Reshaping a minibinder against an Mrr domain protein

The surface that this 65-residue minibinder covers is formed by a helix near the start of the target chain, the exposed edge of a strand, and nearby loops and helical turns. It belongs to a bacterial type IV restriction endonuclease Mrr domain-containing protein, of which the sequence may be one domain. Every structure and effect described here comes from computer prediction, and nothing has been measured at the bench.

Target sequence: MQHEQSFADSFNSFMRSKAQQYGCSFHSFSVDGQDRDAGSDYVLTDANRFAMVEFKYTSRDLLSEKNKPRRLVLCKKLLARDDMRILHDKCHFVSWTEPPTMSVRTNIYRHEICTRAVFGAHCGLEADLANDATRAQAAVFAEEFFSGAGIRSLSLNDFQTYVAWVMAETSASSNTTLELLTHDPSAKELTLVRFSSLSQAHSWVQSHLPPPPTRRRGHSHGI

Starting binder: MEDYTIKIIRVGDLEERYKIYEMPGGSFYAIVGDEFFFAPNRRELSRFFRYARRELVRRYRRERR

Computed backbone of the complex, before any changes:
């Protein structure tokens, strides 16, 4: 999809700016390789809690999910599992720009994607159209994410439970681990860091938290 | 990291102020209030501001009736 990566980069930059404003940590990890079966481009964390987001450039590009058979499988599996729907609704999002304003919107992934409008009239899903009542502006999403109230993020354990379930139910491969990539800010040169589990990524984030704020300006650092 | 420029759109006594961030790859995003807008290039940023002006004109006309 054209422009999708530059949109994701801008969204992540926006989130880092909001984290600085709120005095919070923010890290994002791209999802790589066969792990795209999870239905997310990025994992987001404030160091303590986790969410994941699929990016699309415009609302028209939301329809591209119909070309991903494992996304319909995910939608159907969510119908059967109340416990996983509860976790999903707190951590699994999609974001896009909405014409004509090109304003950035977010929604719970299943509320926007798991519909007959996306997958077709005979797909076996119950909703005809997106549930637009749960759509949020990006700034509202950021505020709720960084609040720690748990409506836009899960604890590590709950997030691991949800992601493991998604990978087990939707992956065609025997690989059930989530591969994540980020930039190491402590490196002198641009270096990608790869993790084979959420526990590794969480540990890495904890080891790279800034010292407790006693003399700092309260802003995130560098680029 | 918080490097931005300010764009101001005025219609009558109404004013909208936009913080414009330019990304290294040549894309932009703009912030006003709770709204975050994305433009993949300068052409689309210009299109966004044309739309924003039209909406401000509509608002001006409603408030002056």
């Amino acid at each position: 999809m054209q422009h999708e990566q530059s949109f994701a980069d801008s969204f992540n930059s926006f989130m880092r700016s909001k984290a600085q404003q709120y005095g919070c940590s923010f890290h994002s990890f791209s999802v790589d390789g066969q792990d795209r079966d999870a239905g997310s481009d990025y994992v987001l964390t404030d160091a303590n809690r986790f969410a994941m987001v699929e990016f699309k450039y415009t609302s028209r590009d939301l329809l591209s999910e119909k070309n991903k058979p494992r996304r319909l499988v995910l939608c159907k599996k969510l119908l059967a599992r109340d416990d996983m729907r509860i976790l999903h609704d707190k951590c699994h999002f999609v974001s896009w720009t909405e014409p004509p304003t090109m304003s950035v919107r977010t929604n719970i992934y299943r509320h926007e994607i798991c519909t007959r409008a996306v997958f077709g009239a005979h797909c076996g899903l119950e909703a005809d159209l997106a549930n637009d009542a749960t759509r949020a502006q990006a700034a509202v999403f950021a505020e709720e994410f960084f609040s720690g109230a748990g409506i836009r993020s899960l604890s590590l354990n709950d997030f691991q439970t949800y992601v493991a379930w998604v990978m087990a139910e939707t992956s065609a491969s025997s690989n059930t681990t989530l591969e994540l990539l980020t930039h190491d800010p402590s490196a002198k040169e641009l270096t990608l860091v790869r993790f084979s589990s959420l526990s590794q990524a969480h540990s890495w984030v904890q080891s790279h938290l800034p010292p407790p704020p006693t003399r700092r300006r309260g802003h995130s650092h560098g680029i | 990291m918080e490097d931005y420029t300010i764009k101001i759109i005025r219609v009558g006594d109404l004013e909208e102020r936009y913080k414009i961030y330019e990304m290294p790859g040549g894309s932009f995003y703009a912030i006003v209030g709770d709204e975050f807008f994305f433009a993949p290039n300068r052409r689309e940023l210009s299109r966004f501001f044309r739309y924003a002006r039209r909406e401000l004109v509509r608002r001006y006309r409603r408030e002056r009736r």

In the starting complex, the binder's fourth strand lies along the target strand, with backbone hydrogen bonds from binder F36 to target V104 and from binder F38 to target M102. Its second and third strands face the target's first helix. Each trial alters the running best, initially this starting binder, and is compared with it.

Trial 1 changes Y to T at position 29 and P to Q at position 40. Y29, on the third strand, rests on target S10, S13 and F14 and hydrogen bonds to S13, while loop residue P40 meets target H3 and Y57. The predicted effect is strongly negative, and both changes are dropped. The binder can no longer be placed reliably, so its new contacts are unknown. Losing the broad ring, the rigid proline or both may be responsible.

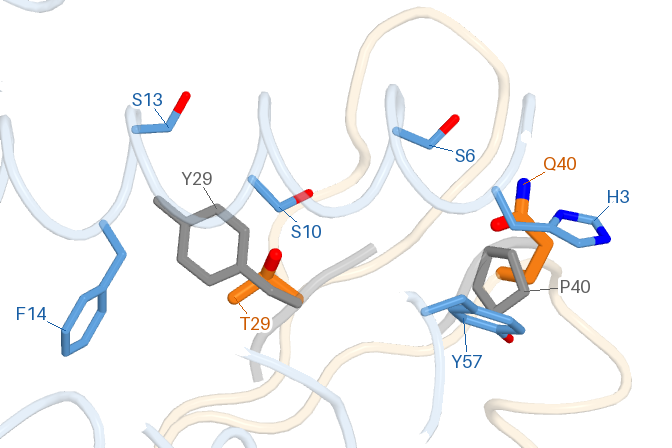
Y to T at position 29 and P to Q at position 40, with old side chains gray, new ones orange, and target H3, S10, S13, F14 and Y57 blue. Each close-up shows one of several predicted models, with close polar atoms joined by dashes; only those that persist from model to model count as bonds in the text.

Trial 2 changes M to Q at position 1, E to S at position 35 and F to H at position 38. M1 only grazes target Q20. On the fourth strand, E35 forms a salt bridge with target R105 and hydrogen bonds to Q137, and F38 nestles among target S6, F7, S10, Y57 and T97. Together they have a large negative predicted effect and are discarded. No trustworthy pose emerges. Removing a charge pair and putting a more polar ring among aromatic neighbours are both plausible causes.

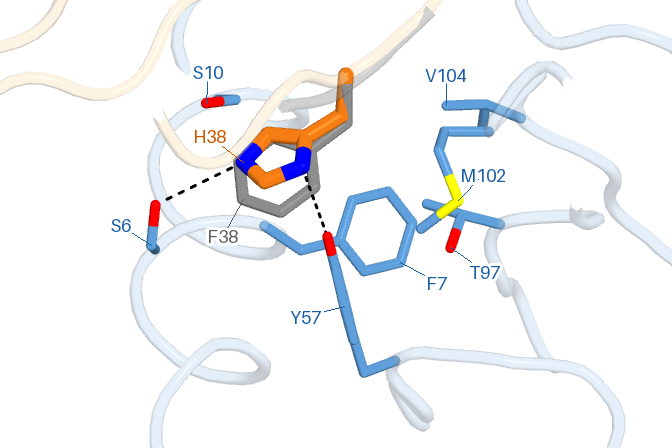
F to H at position 38, among target S6, F7, S10, Y57 and T97.

Trial 3 changes M to K at position 23 and F to L at position 37. M23, on the second strand, lies against target D9, S10 and S13, and F37, on the fourth, against target T101 and S103. The predicted effect is positive, and this becomes the running best. K23 touches target D9 and hydrogen bonds to S13, while L37 meets target M102 and S103. Among other shifts, binder F48 reaches target T101, and binder Y29 loses its hydrogen bond. Lysine probably suits the acidic and polar helix face, though either change could supply the gain.

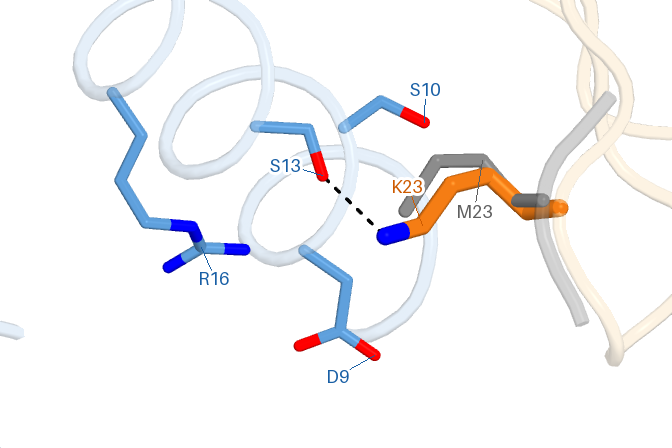
M to K at position 23, beside target D9, S10, S13 and R16.

Trial 4 changes F to M at position 36, where the ring sits among target S10, F11, F14, V104 and A138. With a positive predicted effect, the change is carried forward. Methionine keeps the same neighbours and the backbone hydrogen bond, so the contacts alone do not explain the gain. A flexible nonpolar chain may fit this largely hydrophobic pocket more comfortably than a rigid ring.

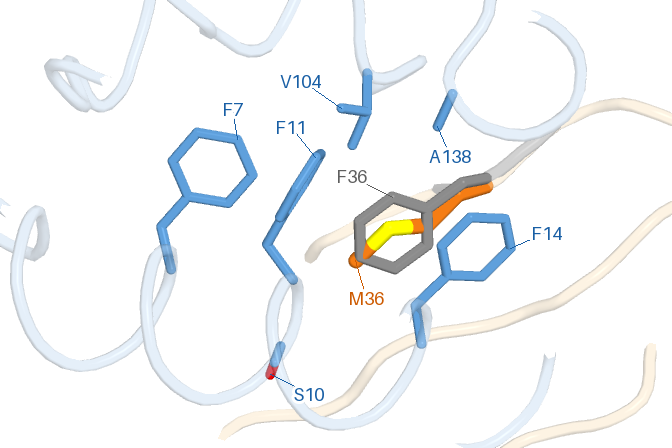
F to M at position 36, among target S10, F11, F14, V104 and A138.

Trial 5 changes Y to W at position 51, in the binder's helix, where tyrosine leans on target loop residues P100 and T101. The predicted effect is neutral, so tyrosine stays. Tryptophan touches the same residues, suggesting that either ring can cover this loop.

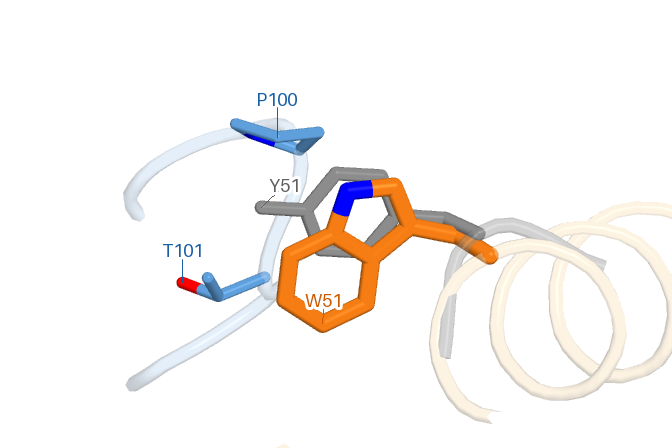
Y to W at position 51, next to target P100 and T101.

Trial 6 changes K to Y at position 23. In the running best, this lysine makes a salt bridge with target D9 and a hydrogen bond to S13. The predicted effect is sharply negative, and lysine is retained. Tyrosine still touches D9 but makes neither polar interaction. A stiff, uncharged ring seems a poor substitute for a flexible chain ending in a positive charge.

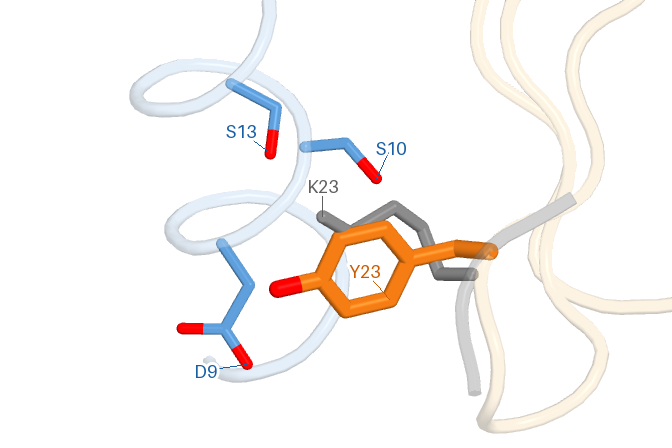
K to Y at position 23, beside target D9, S10 and S13.

Trial 7 changes E to L at position 2, L to F at position 37 and Y to F at position 51. E2 brushes target S13, L37 now rests on target S103, and Y51 covers target P100 and T101. The set has a negative predicted effect and is left behind. L2 finds no lasting partner, F37 still meets S103, and F51 keeps only P100. Binder F48 also loses T101, so poorer coverage of that target loop may contribute, although no change is tested alone.

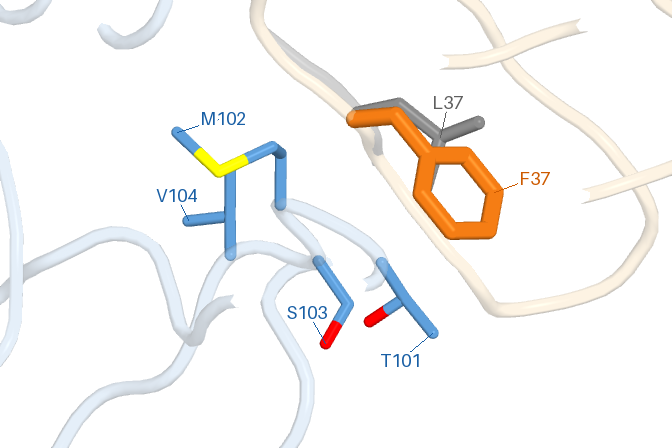
L to F at position 37, along target T101, M102, S103 and V104.

Trial 8 changes R to I at position 17, G to N at position 25 and L to Q at position 37. Neither R17, on the second strand, nor loop residue G25 touches the target consistently, while L37 contacts target S103. Here the predicted effect is negative, and the running best stands. N25 hydrogen bonds to target S6, and Q37 touches target M102 and S103. These added contacts do not explain the decline, which might reflect lost hydrophobicity at position 37 or a disturbance within the binder.

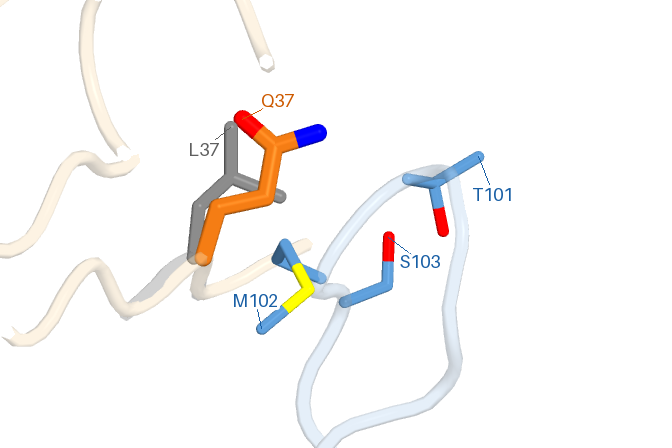
L to Q at position 37, near target T101, M102 and S103.

Trial 9 changes E to D at position 2 and L to D at position 37, replacing residues that skim target S13 and rest on target S103, respectively. A strongly negative predicted effect rules the pair out. D2 behaves much as before. D37 touches target M102 and hydrogen bonds to S103, but binder K23 loses its salt bridge with target D9. That loss and the cost of partly burying a carboxylate may outweigh the new bond.

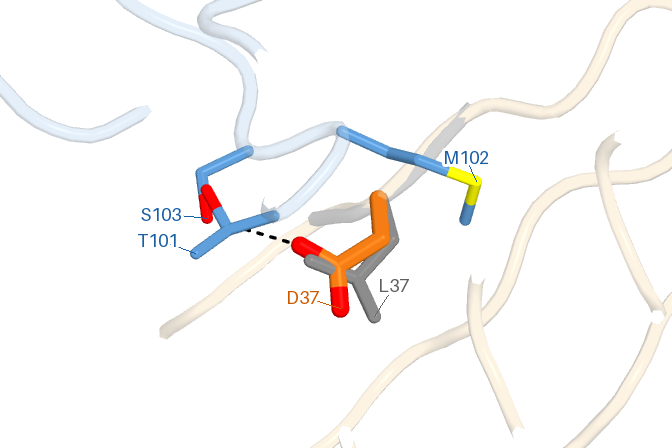
L to D at position 37, near target T101, M102 and S103.

Trial 10 changes A to F at position 39, a fourth-strand site with no persistent target contact. The predicted effect is positive, and phenylalanine joins the running best. Its ring reaches target M102, which binder L37 also touches again. The likely benefit is nonpolar packing around a methionine that alanine is too short to cover.

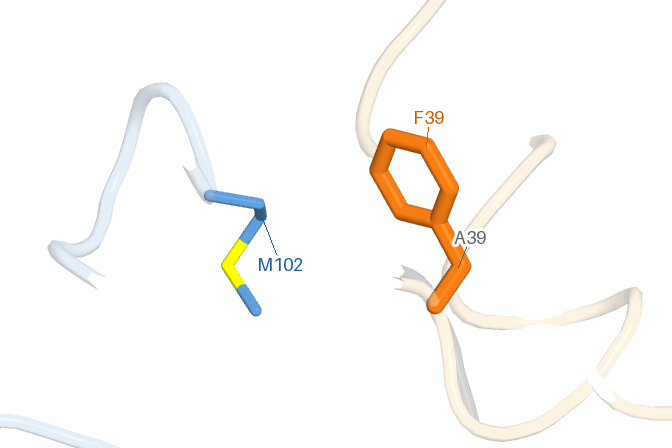
A to F at position 39, beside target M102.

Trial 11 changes D to E at position 34 and E to D at position 44. D34, in a loop, just reaches target Q137 and A139, and E44, in the helix, grazes target Y57. The predicted effect is essentially nil, and neither is kept. Both light contacts persist, though binder Y51 slips off target T101. Side-chain length probably matters little for these peripheral acids.

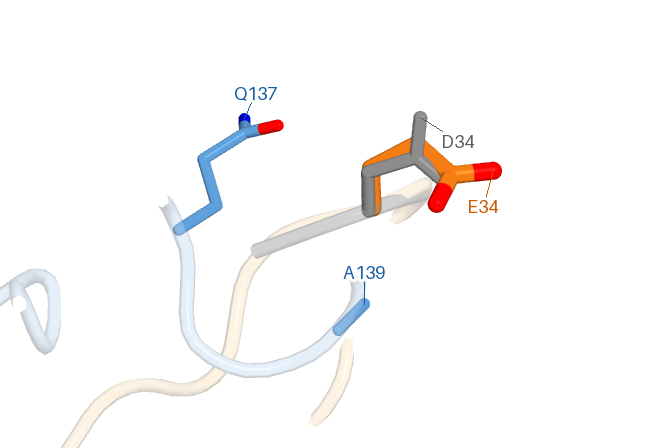
D to E at position 34, near target Q137 and A139.

Trial 12 changes M to G at position 1, which by now has no stable contact with the target. Its predicted effect is neutral, and methionine remains. Glycine makes no steady contact either, so this chain end appears to contribute little.

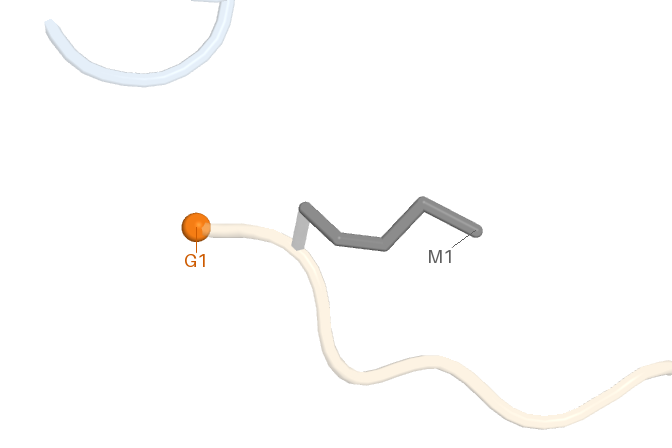
M to G at position 1, with the old binder overlaid on the new pose and no target residue near enough to draw.

Trial 13 changes P to N at position 40, where proline sits against target H3 and Y57. The predicted effect is negative, so proline stays. Asparagine keeps both neighbours and hydrogen bonds to H3, while binder E44 gains a hydrogen bond to Y57. The contacts leave the decline unexplained, but proline may help by stiffening the loop at the end of the paired strand.

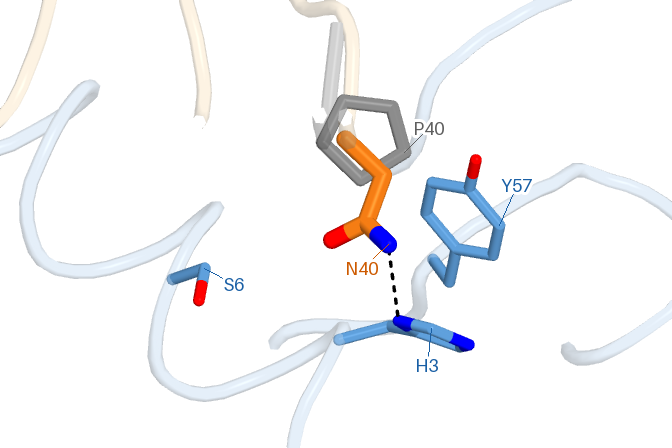
P to N at position 40, beside target H3, S6 and Y57.

Trial 14 changes G to N at position 25, V to L at position 32 and Y to W at position 51. G25 and third-strand V32 lack regular target contacts, while Y51 lies on target P100 and T101. The combination has a positive predicted effect, and all three are carried forward. N25 brushes target S6, L32 gains no partner, W51 covers the same loop, and binder L37 loses target S103. Nothing here clearly accounts for the gain. Because tryptophan alone is neutral in trial 5, the benefit may come from its companions or from the altered context.

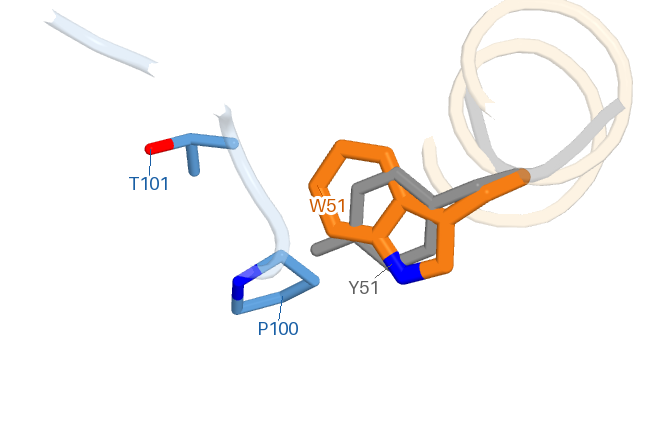
Y to W at position 51, against target P100 and T101.

Trial 15 changes L to N at position 37, where leucine presses on target M102. The predicted effect is negative, and leucine is kept. Asparagine hydrogen bonds to target S103 and the backbone of T101, but leaves M102. Binder M36 also loses target F11, and binder W51 loses target P100. This isolated change supports what trials 8 and 9 only suggest: polar groups here seem unable to repay the loss of nonpolar packing.

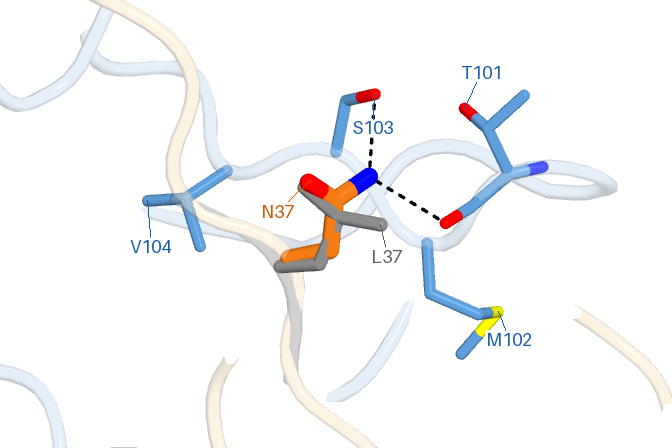
L to N at position 37, along target T101, M102, S103 and V104.

The best design overall comes from trial 14 and differs from the start by K23, N25, L32, M36, L37, F39 and W51. Their combined predicted effect is strongly positive, and the interface is modelled with confidence.

Final binder: MEDYTIKIIRVGDLEERYKIYEKPNGSFYAILGDEMLFFPNRRELSRFFRWARRELVRRYRRERR

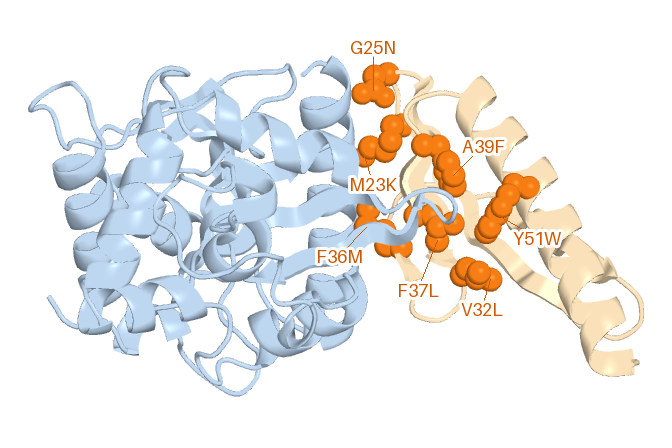
The whole final complex, with the target pale blue, the binder pale orange and side chains that differ from the start as orange spheres.

Against this target, the predictions favor a binder strand that pairs with target M102 and V104 and carries nonpolar side chains: methionine at position 36 by target F11 and F14, leucine at 37 and phenylalanine at 39 over target M102, and phenylalanine at 38 by target F7 and Y57. Proline at 40 finishes the strand, and lysine at 23 complements target D9 and S13. The favored design also keeps Y29 and I31 on the target helix, E35 opposite target R105, and aromatic rings at 48 and 51 on the loop bearing target P100 and T101, though their separate contributions are uncertain. The predictions argue against polar or acidic residues at 37, tyrosine at 23 and asparagine at 40, and against trading nonpolar packing for extra hydrogen bonds.